# Fitting a minibinder to ribosomal protein uS7

The surface this binder covers is made of extended strands, nearby loops and a stretch of helix, with nonpolar side chains lying among acidic ones. It belongs to small ribosomal subunit protein uS7 from Synechococcus sp., and an 85-residue minibinder meets it with two helices. Every binding verdict here comes from evaluating computed structures, and nothing is measured.

Target sequence: MSRRNRAPRRDVPPDPKYGSRLVTMLIHKLMMRGKASLAARILYDALEIVRERTGQDPLPVLENAVRNATPLVEVKARRVGGATYQVPVEVRAERGTSLALRWLVTFSRTRPGRTMSAKLANEIIDAANETGNAIRRREEVHRMAEANKAFAHYRY

Starting binder: DYNRKMLIIVRIFMNFAKKIEKKMDEMGRKSLKLFYNFMKRQHDEFSARYKRESGKMSEELKEKTRELIDKFKEVAEKFKEKIEQ

Folding the sequences together gives this model.
Amino acid sequence: MSRRNRAPRRDVPPDPKYGSRLVTMLIHKLMMRGKASLAARILYDALEIVRERTGQDPLPVLENAVRNATPLVEVKARRVGGATYQVPVEVRAERGTSLALRWLVTFSRTRPGRTMSAKLANEIIDAANETGNAIRRREEVHRMAEANKAFAHYRY
Amino acid sequence: DYNRKMLIIVRIFMNFAKKIEKKMDEMGRKSLKLFYNFMKRQHDEFSARYKRESGKMSEELKEKTRELIDKFKEVAEKFKEKIEQ
């Protein structure tokens, strides 16, 4: 067998329940200490909560949430003489999806709620409605790319 | 989805170009050259994208993209003038 370069998006199998590569990618972002079956249970329970609370098929809701949370432009630091500038660079589609999924997971963990499945469901629903912490993170990334964020956190 | 995504990208680059233009007087010569080259590069890259992809663009996106291309050219010329002083 020959070794191959990684093609992460094309090599990620669809999940067994929804047939979605996006669901599998989100399971991987949820994994802690290699516990794939726990992460899968958390995600599938979260998607059923999404169904219960929205009355909608949860896969399209998740797809909307990821689309809304995906950053399109981010900053790259460039050093010139004694100054450092944050210069906008378009985000590649695969990286943008990875960032959106990471934010949905990380911001879910800090939400109030009894279970991780409930926290994740609420963050997904909020992001699908263009609100919530993952959306605020994307907007912050975009504001930095627009050169709007010099000293913004110290203005008040 | 293509048009919504591109409108966001175009807006962000337009706002960056406007804000960097306002900071031009605070820049040393190396920074002026960096941003001259950046604006020229963005002008060329968005012009090529417009030529290649305009068939997929809404009328709103076409208009906003042309405005951005013109802004990159305008700002690049201002940086060039500042460098030559």
């Amino acid at each position: 067998m020959s070794r191959r370069n990684r093609a992460p998006r094309r090599d990620v199998p669809p999940d067994p329940k929804y047939g979605s590569r996006l669901v599998t990618m989100l399971i991987h972002k949820l994994m802690m200490r290699g516990k794939a079956s726990l992460a899968a249970r958390i995600l599938y329970d979260a998607l059923e909560i999404v169904r219960e609370r929205t009355g909608q098929d949860p896969l399209p809701v998740l797809e909307n949430a990821v689309r809304n949370a995906t950053p399109l432009v981010e900053v790259k630091a460039r050093r010139v003489g004694g100054a450092t500038y944050q210069v906008p660079v378009e985000v590649r589609a695969e990286r943008g999806t990875s960032l959106a999924l990471r934010w949905l997971v990380t911001f879910s963990r800090t939400r109030p709620g009894r279970t991780m499945s409930a926290k994740l469901a609420n963050e997904i629903i909020d992001a699908a409605n263009e609100t919530g912490n993952a959306i605020r993170r994307r907007e912050e990334v975009h504001r930095m790319a627009e050169a709007n964020k010099a000293f913004a956190h110290y203005r008040y | 989805d293509y048009n919504r995504k591109m409108l966001i990208i175009v807006r962000i680059f337009m706002n960056f170009a406007k804000k960097i233009e306002k900071k031009m007087d605070e820049m040393g010569r190396k920074s002026l050259k960096l941003f001259y080259n950046f604006m020229k590069r963005q002008h060329d890259e968005f012009s090529a994208r417009y030529k290649r992809e305009s068939g997929k663009m809404s009328e709103e996106l076409k208009e906003k993209t042309r405005e951005l291309i013109d802004k990159f050219k305008e700002v690049a010329e201002k940086f060039k003038e500042k460098i030559e002083q």

Each step mutates the running best, which is initially the starting binder.

## The binder's first helix

Step 1. The binder's F16, in the first helix, rests on the target's V87 and P88. Would you expect F16L to loosen its hold?

Result: Yes, the predicted hold loosens sharply. No reliable bound arrangement emerges, perhaps because leucine lacks the broad face of a ring.

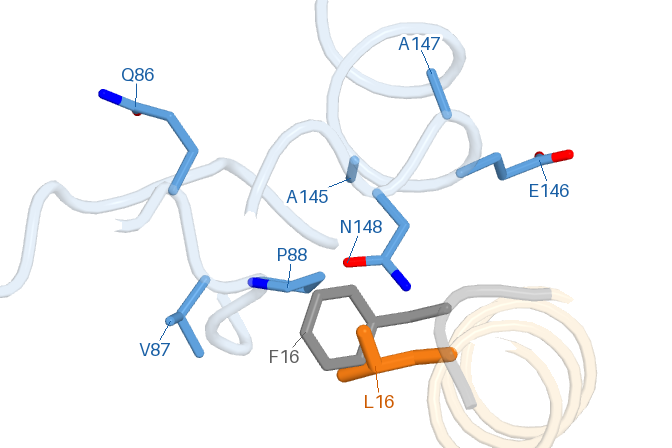
F16L beside target V87 and P88, with the old side chain gray, the new one orange and target residues blue. Each close-up shows one of several predicted models, with close polar atoms joined by dashes; some don't hold up in repeat predictions, and the text doesn't count them.

Step 2. The binder still has F16 against target V87 and P88. Should F16W be avoided?

Result: No, it boosts predicted binding and becomes the running best. Tryptophan keeps both contacts, reaches target E146 and A147, and hydrogen-bonds to the Q86 backbone. A larger ring probably helps span the strand and helix.

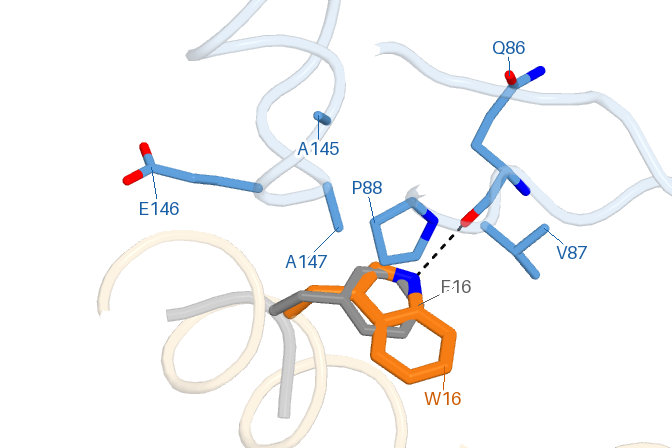
F16W with target Q86, V87, P88, E146 and A147.

Step 3. Along the same helix, I9 touches target L72, V73 and E90; I12 touches V73, H142, A145 and E146; and F13 touches V73, P88 and E90. Would swapping in I9K+I12L+F13W improve our hit?

Result: No, it is a major predicted setback, with no dependable docking. Adding charge and reshaping side chains around target V73 may spoil the fit, but no single mutation can be blamed.

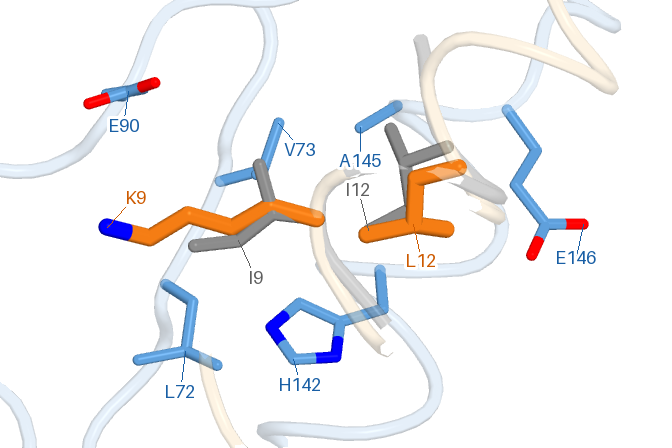
I12L and I9K with target L72, V73, E90, H142, A145 and E146.

## The second helix and the polar rim

Step 4. The binder's R11 forms a salt bridge with target E146. In the second helix, S31 hydrogen-bonds to target Y85 and F38 lies on V87. Does R11K+S31K+F38Y improve on the running best?

Result: No, predicted binding is on a par. K11 only grazes target E146, K31 finds no lasting partner, and W16 loses its hydrogen bond. Y38 adds one to the target's P88 backbone, and L34 gains contact with Y85. Gains may offset losses, or these contacts may matter little.

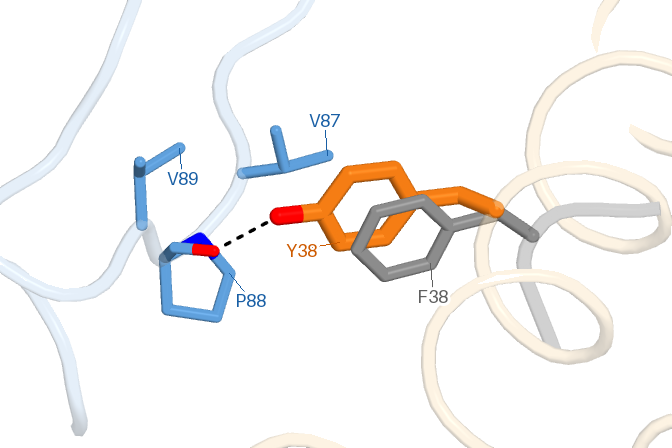
F38Y with target V87, P88 and V89.

Step 5. The binder's R41, in the second helix, sits near the target's likewise positive R78. Is R41E an improvement?

Result: No, it is predicted to be about level. Glutamate makes no consistent target contact, so the apparent repulsion probably costs little.

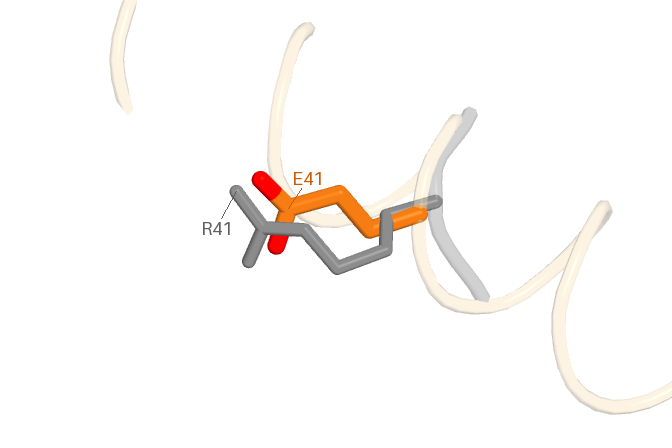
R41E, with no target residue close enough to be drawn.

Step 6. K19 in the first helix touches target A147. In the second, L34 touches target V80, and F35 lies on Y85 and V87. Does K19N+L34A+F35Y bind less well than the running best?

Result: No, it is predicted to bind better, and all three mutations carry forward. N19 hydrogen-bonds to the target's E146 backbone, and A34 meets Y85. Y35 keeps the ring's packing and adds hydrogen bonds to the target's Q86 backbone and N148. The binder's K30 also bonds to the G81 backbone, while W16 loses its bond to Q86. The new polar links plausibly help, though the credit is shared.

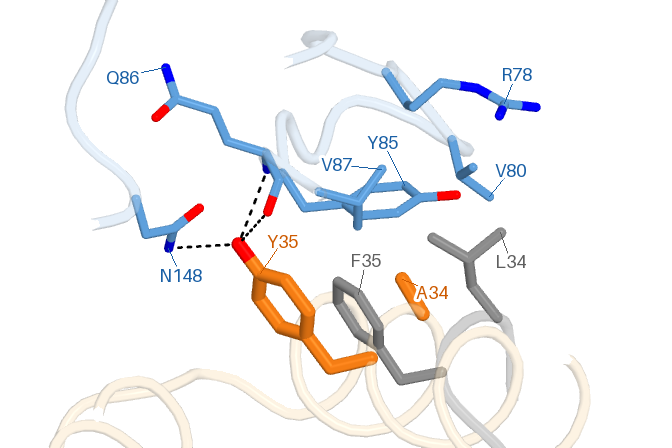
F35Y and L34A with target V80, Y85, Q86, V87 and N148.

Step 7. Early in the first helix, R4 pairs with target E130 but also lies near the positive R67. Would you expect R4L to loosen the hold?

Result: No, the modelled hold is essentially unchanged. Leucine has no regular partner, and the binder's N15 loses its hydrogen bond to target E146. Attraction and repulsion may roughly cancel for R4.

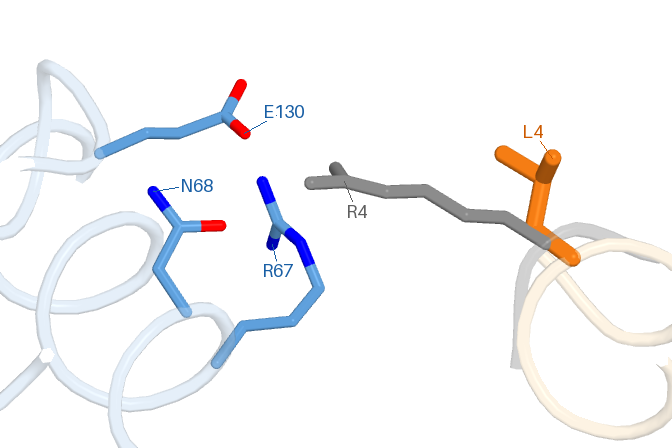
R4L with target R67, N68 and E130.

Step 8. The binder's small A34 touches target Y85. Should A34M be avoided?

Result: Not necessarily; it is neutral in the prediction, so alanine stays. Methionine covers target V80, Y85 and V87, and new backbone hydrogen bonds appear at target Y154 and R155. The contacts don't explain the lack of gain.

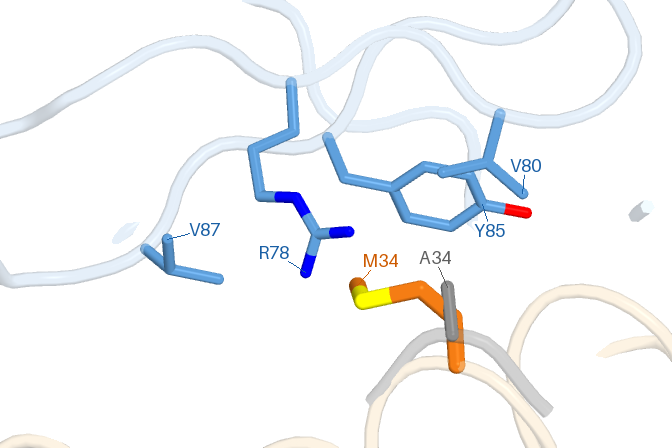
A34M with target R78, V80, Y85 and V87.

## The L72–V73 patch and its neighbours

Step 9. K5, near the start of the first helix, leans on target L72. Would swapping in K5F improve our hit?

Result: No, it is a severe predicted setback, leaving the binder's placement uncertain. A ring beside leucine sounds chemically reasonable, and the contacts offer no explanation.

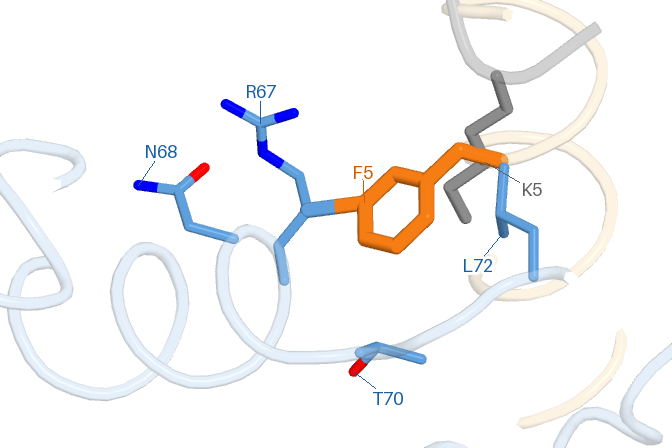
K5F with target R67, N68, T70 and L72.

Step 10. The binder's K5 touches target L72, and F13 touches V73 and P88. Y35 lies on target Y85 and V87 and hydrogen-bonds to Q86 and N148. Compared with the running best, does K5R+F13T+Y35F improve binding?

Result: No, predicted binding declines steeply. R5 still meets target L72, but T13 drops out of contact and F35 keeps only Y85. Several polar links elsewhere vanish, although W16 regains its bond to Q86. Losing both a ring and a hydroxyl is a plausible cause.

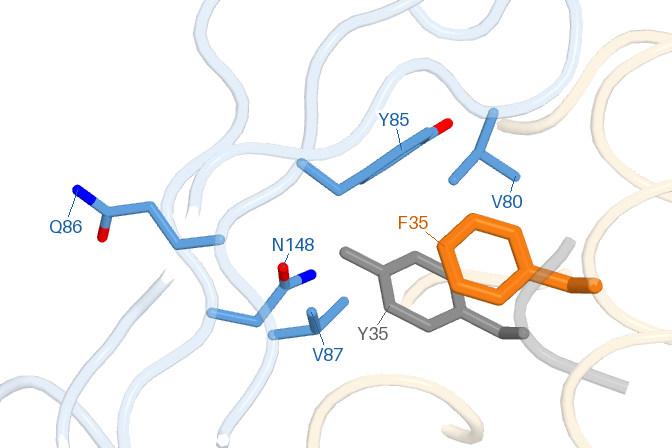
Y35F with target V80, Y85, Q86, V87 and N148.

Step 11. F13 covers target V73 and P88, while farther along the helix I20 touches target N148 and K23 just brushes it. Is F13Y+I20M+K23Q an improvement?

Result: No, the prediction puts it on par. Y13 keeps the packing and hydrogen-bonds to the target's P88 backbone. M20 and Q23 meet target A150, and Q23 bonds to the N148 and A150 backbones, while Y35 trades its N148 bond for one to A150. Keeping a ring of similar size at 13 may preserve the fit.

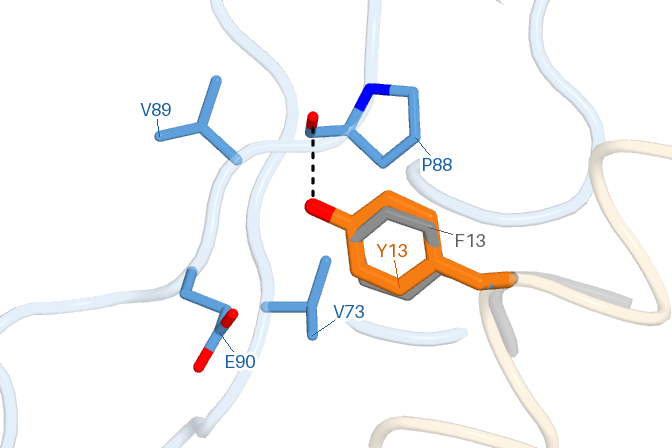
F13Y with target V73, P88, V89 and E90.

Step 12. The binder's I12 sits among target V73, H142, A145 and E146. K30 bonds to the target's G81 backbone, and Y35 to Q86 and N148. Does I12L+K30M+Y35F bind less well?

Result: Yes, it is predicted to bind less well. L12 misses target A145, M30 only skims V80 and G81, and F35 again keeps only Y85. Lost hydrogen bonds and poorer packing could both contribute.

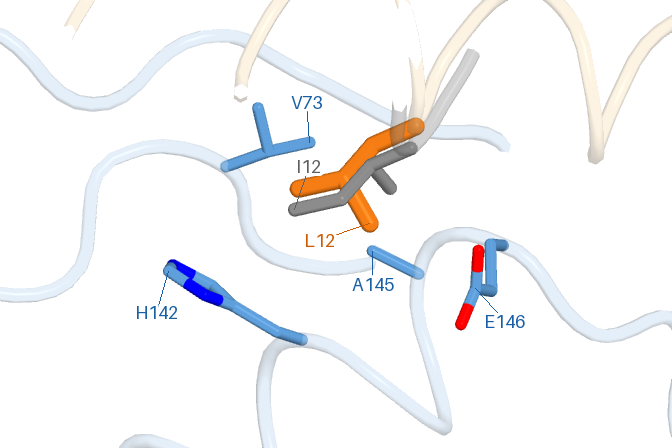
I12L with target V73, H142, A145 and E146.

Step 13. The binder's K5 rests on target L72, I12 lies between V73 and the helix bearing A145, and A34 meets Y85. Would you expect K5Q+I12K+A34D to loosen the hold?

Result: Yes, the predicted hold is far weaker, with no trustworthy complex. Putting charges at two nonpolar contacts is probably costly, though no mutation is isolated.

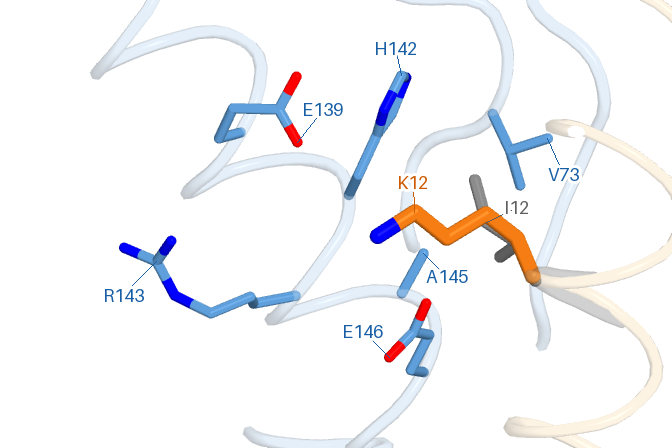
I12K laid onto the earlier design's pose, with target V73, H142, A145 and E146.

Step 14. With K5 on target L72 and I12 between V73 and the target helix, the binder also has F38 on V87 and P88. Should K5Y+I12A+F38Y be avoided?

Result: Yes, predicted binding drops. Y5 touches target R67 and L72, and Y38 bonds to the P88 backbone. A12 reaches only V73, so lost packing against the target helix is one possible cause.

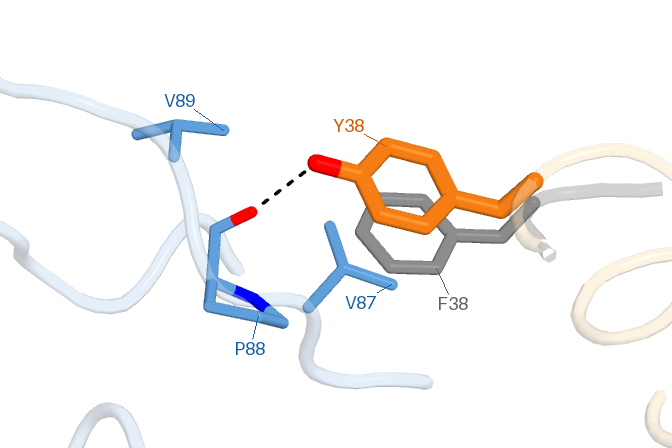
F38Y with target V87, P88 and V89.

## Around the target's P88

Step 15. The binder's F38 lies on target V87 and P88. Would swapping in F38Y alone improve our hit?

Result: No, the computed change is a lateral one, and F38 stays. Tyrosine keeps V87 and exchanges packing on P88 for a backbone hydrogen bond. This suggests that the previous step's decline comes from the mutations at 5, 12 or both.

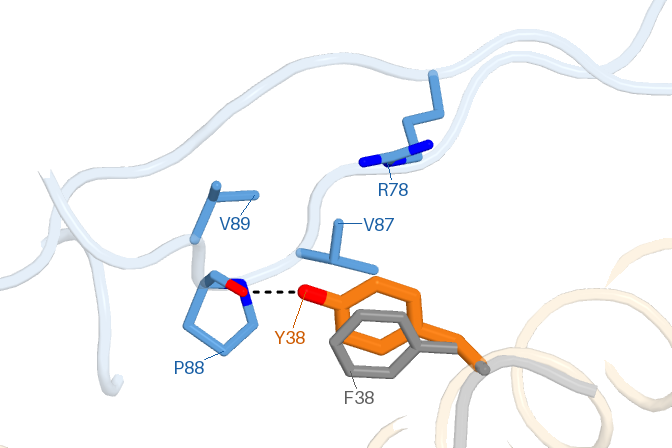
F38Y with target R78, V87, P88 and V89.

Step 16. The binder's F13 spans target V73 and P88. Compared with the running best, does F13D improve binding?

Result: No, predicted binding falls drastically, and no convincing binding mode remains. Aspartate removes the ring and brings a negative charge to a nonpolar patch near target E90, and either could be costly.

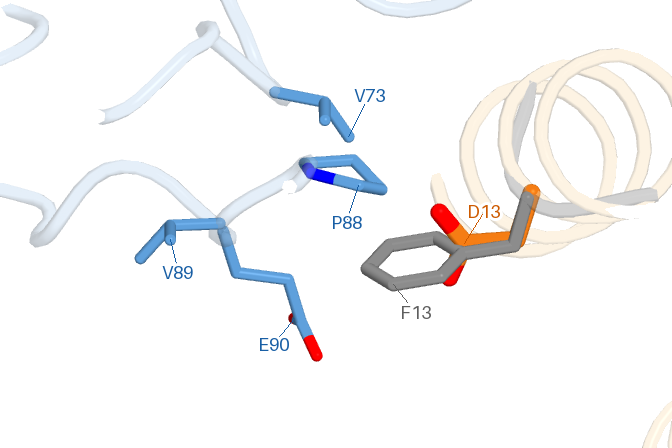
F13D laid onto the earlier design's pose, with target V73, P88, V89 and E90.

## The whole interface

The overall best comes from step 6 and carries F16W+K19N+L34A+F35Y. Its interface is confidently modelled, and it is predicted to bind far better than the start.

Final binder: DYNRKMLIIVRIFMNWAKNIEKKMDEMGRKSLKAYYNFMKRQHDEFSARYKRESGKMSEELKEKTRELIDKFKEVAEKFKEKIEQ

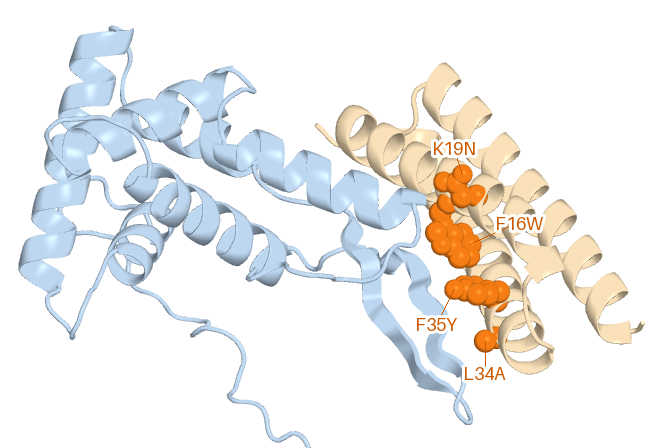
The final complex, with the target pale blue, the binder pale orange and side chains that differ from the start as orange spheres.

The predictions favor aromatic rings over the target's V73, V87 and P88. Binder position 16 prefers tryptophan, 13 suits phenylalanine or probably tyrosine, and 38 accepts either of those two. They also favor keeping isoleucine at 9 and 12, and pairing N19 and Y35 with the target's polar groups at E146, Q86 and N148. That evidence comes only from combined mutations.

Position 34 accepts alanine or methionine, and changing the charge at 4 or 41 makes little predicted difference. The clearest things to avoid are leucine at 16, aspartate at 13 and phenylalanine in place of K5. Charges at the nonpolar contacts and loss of the Y35 hydroxyl also look risky, and extra contacts alone do not guarantee better predicted binding.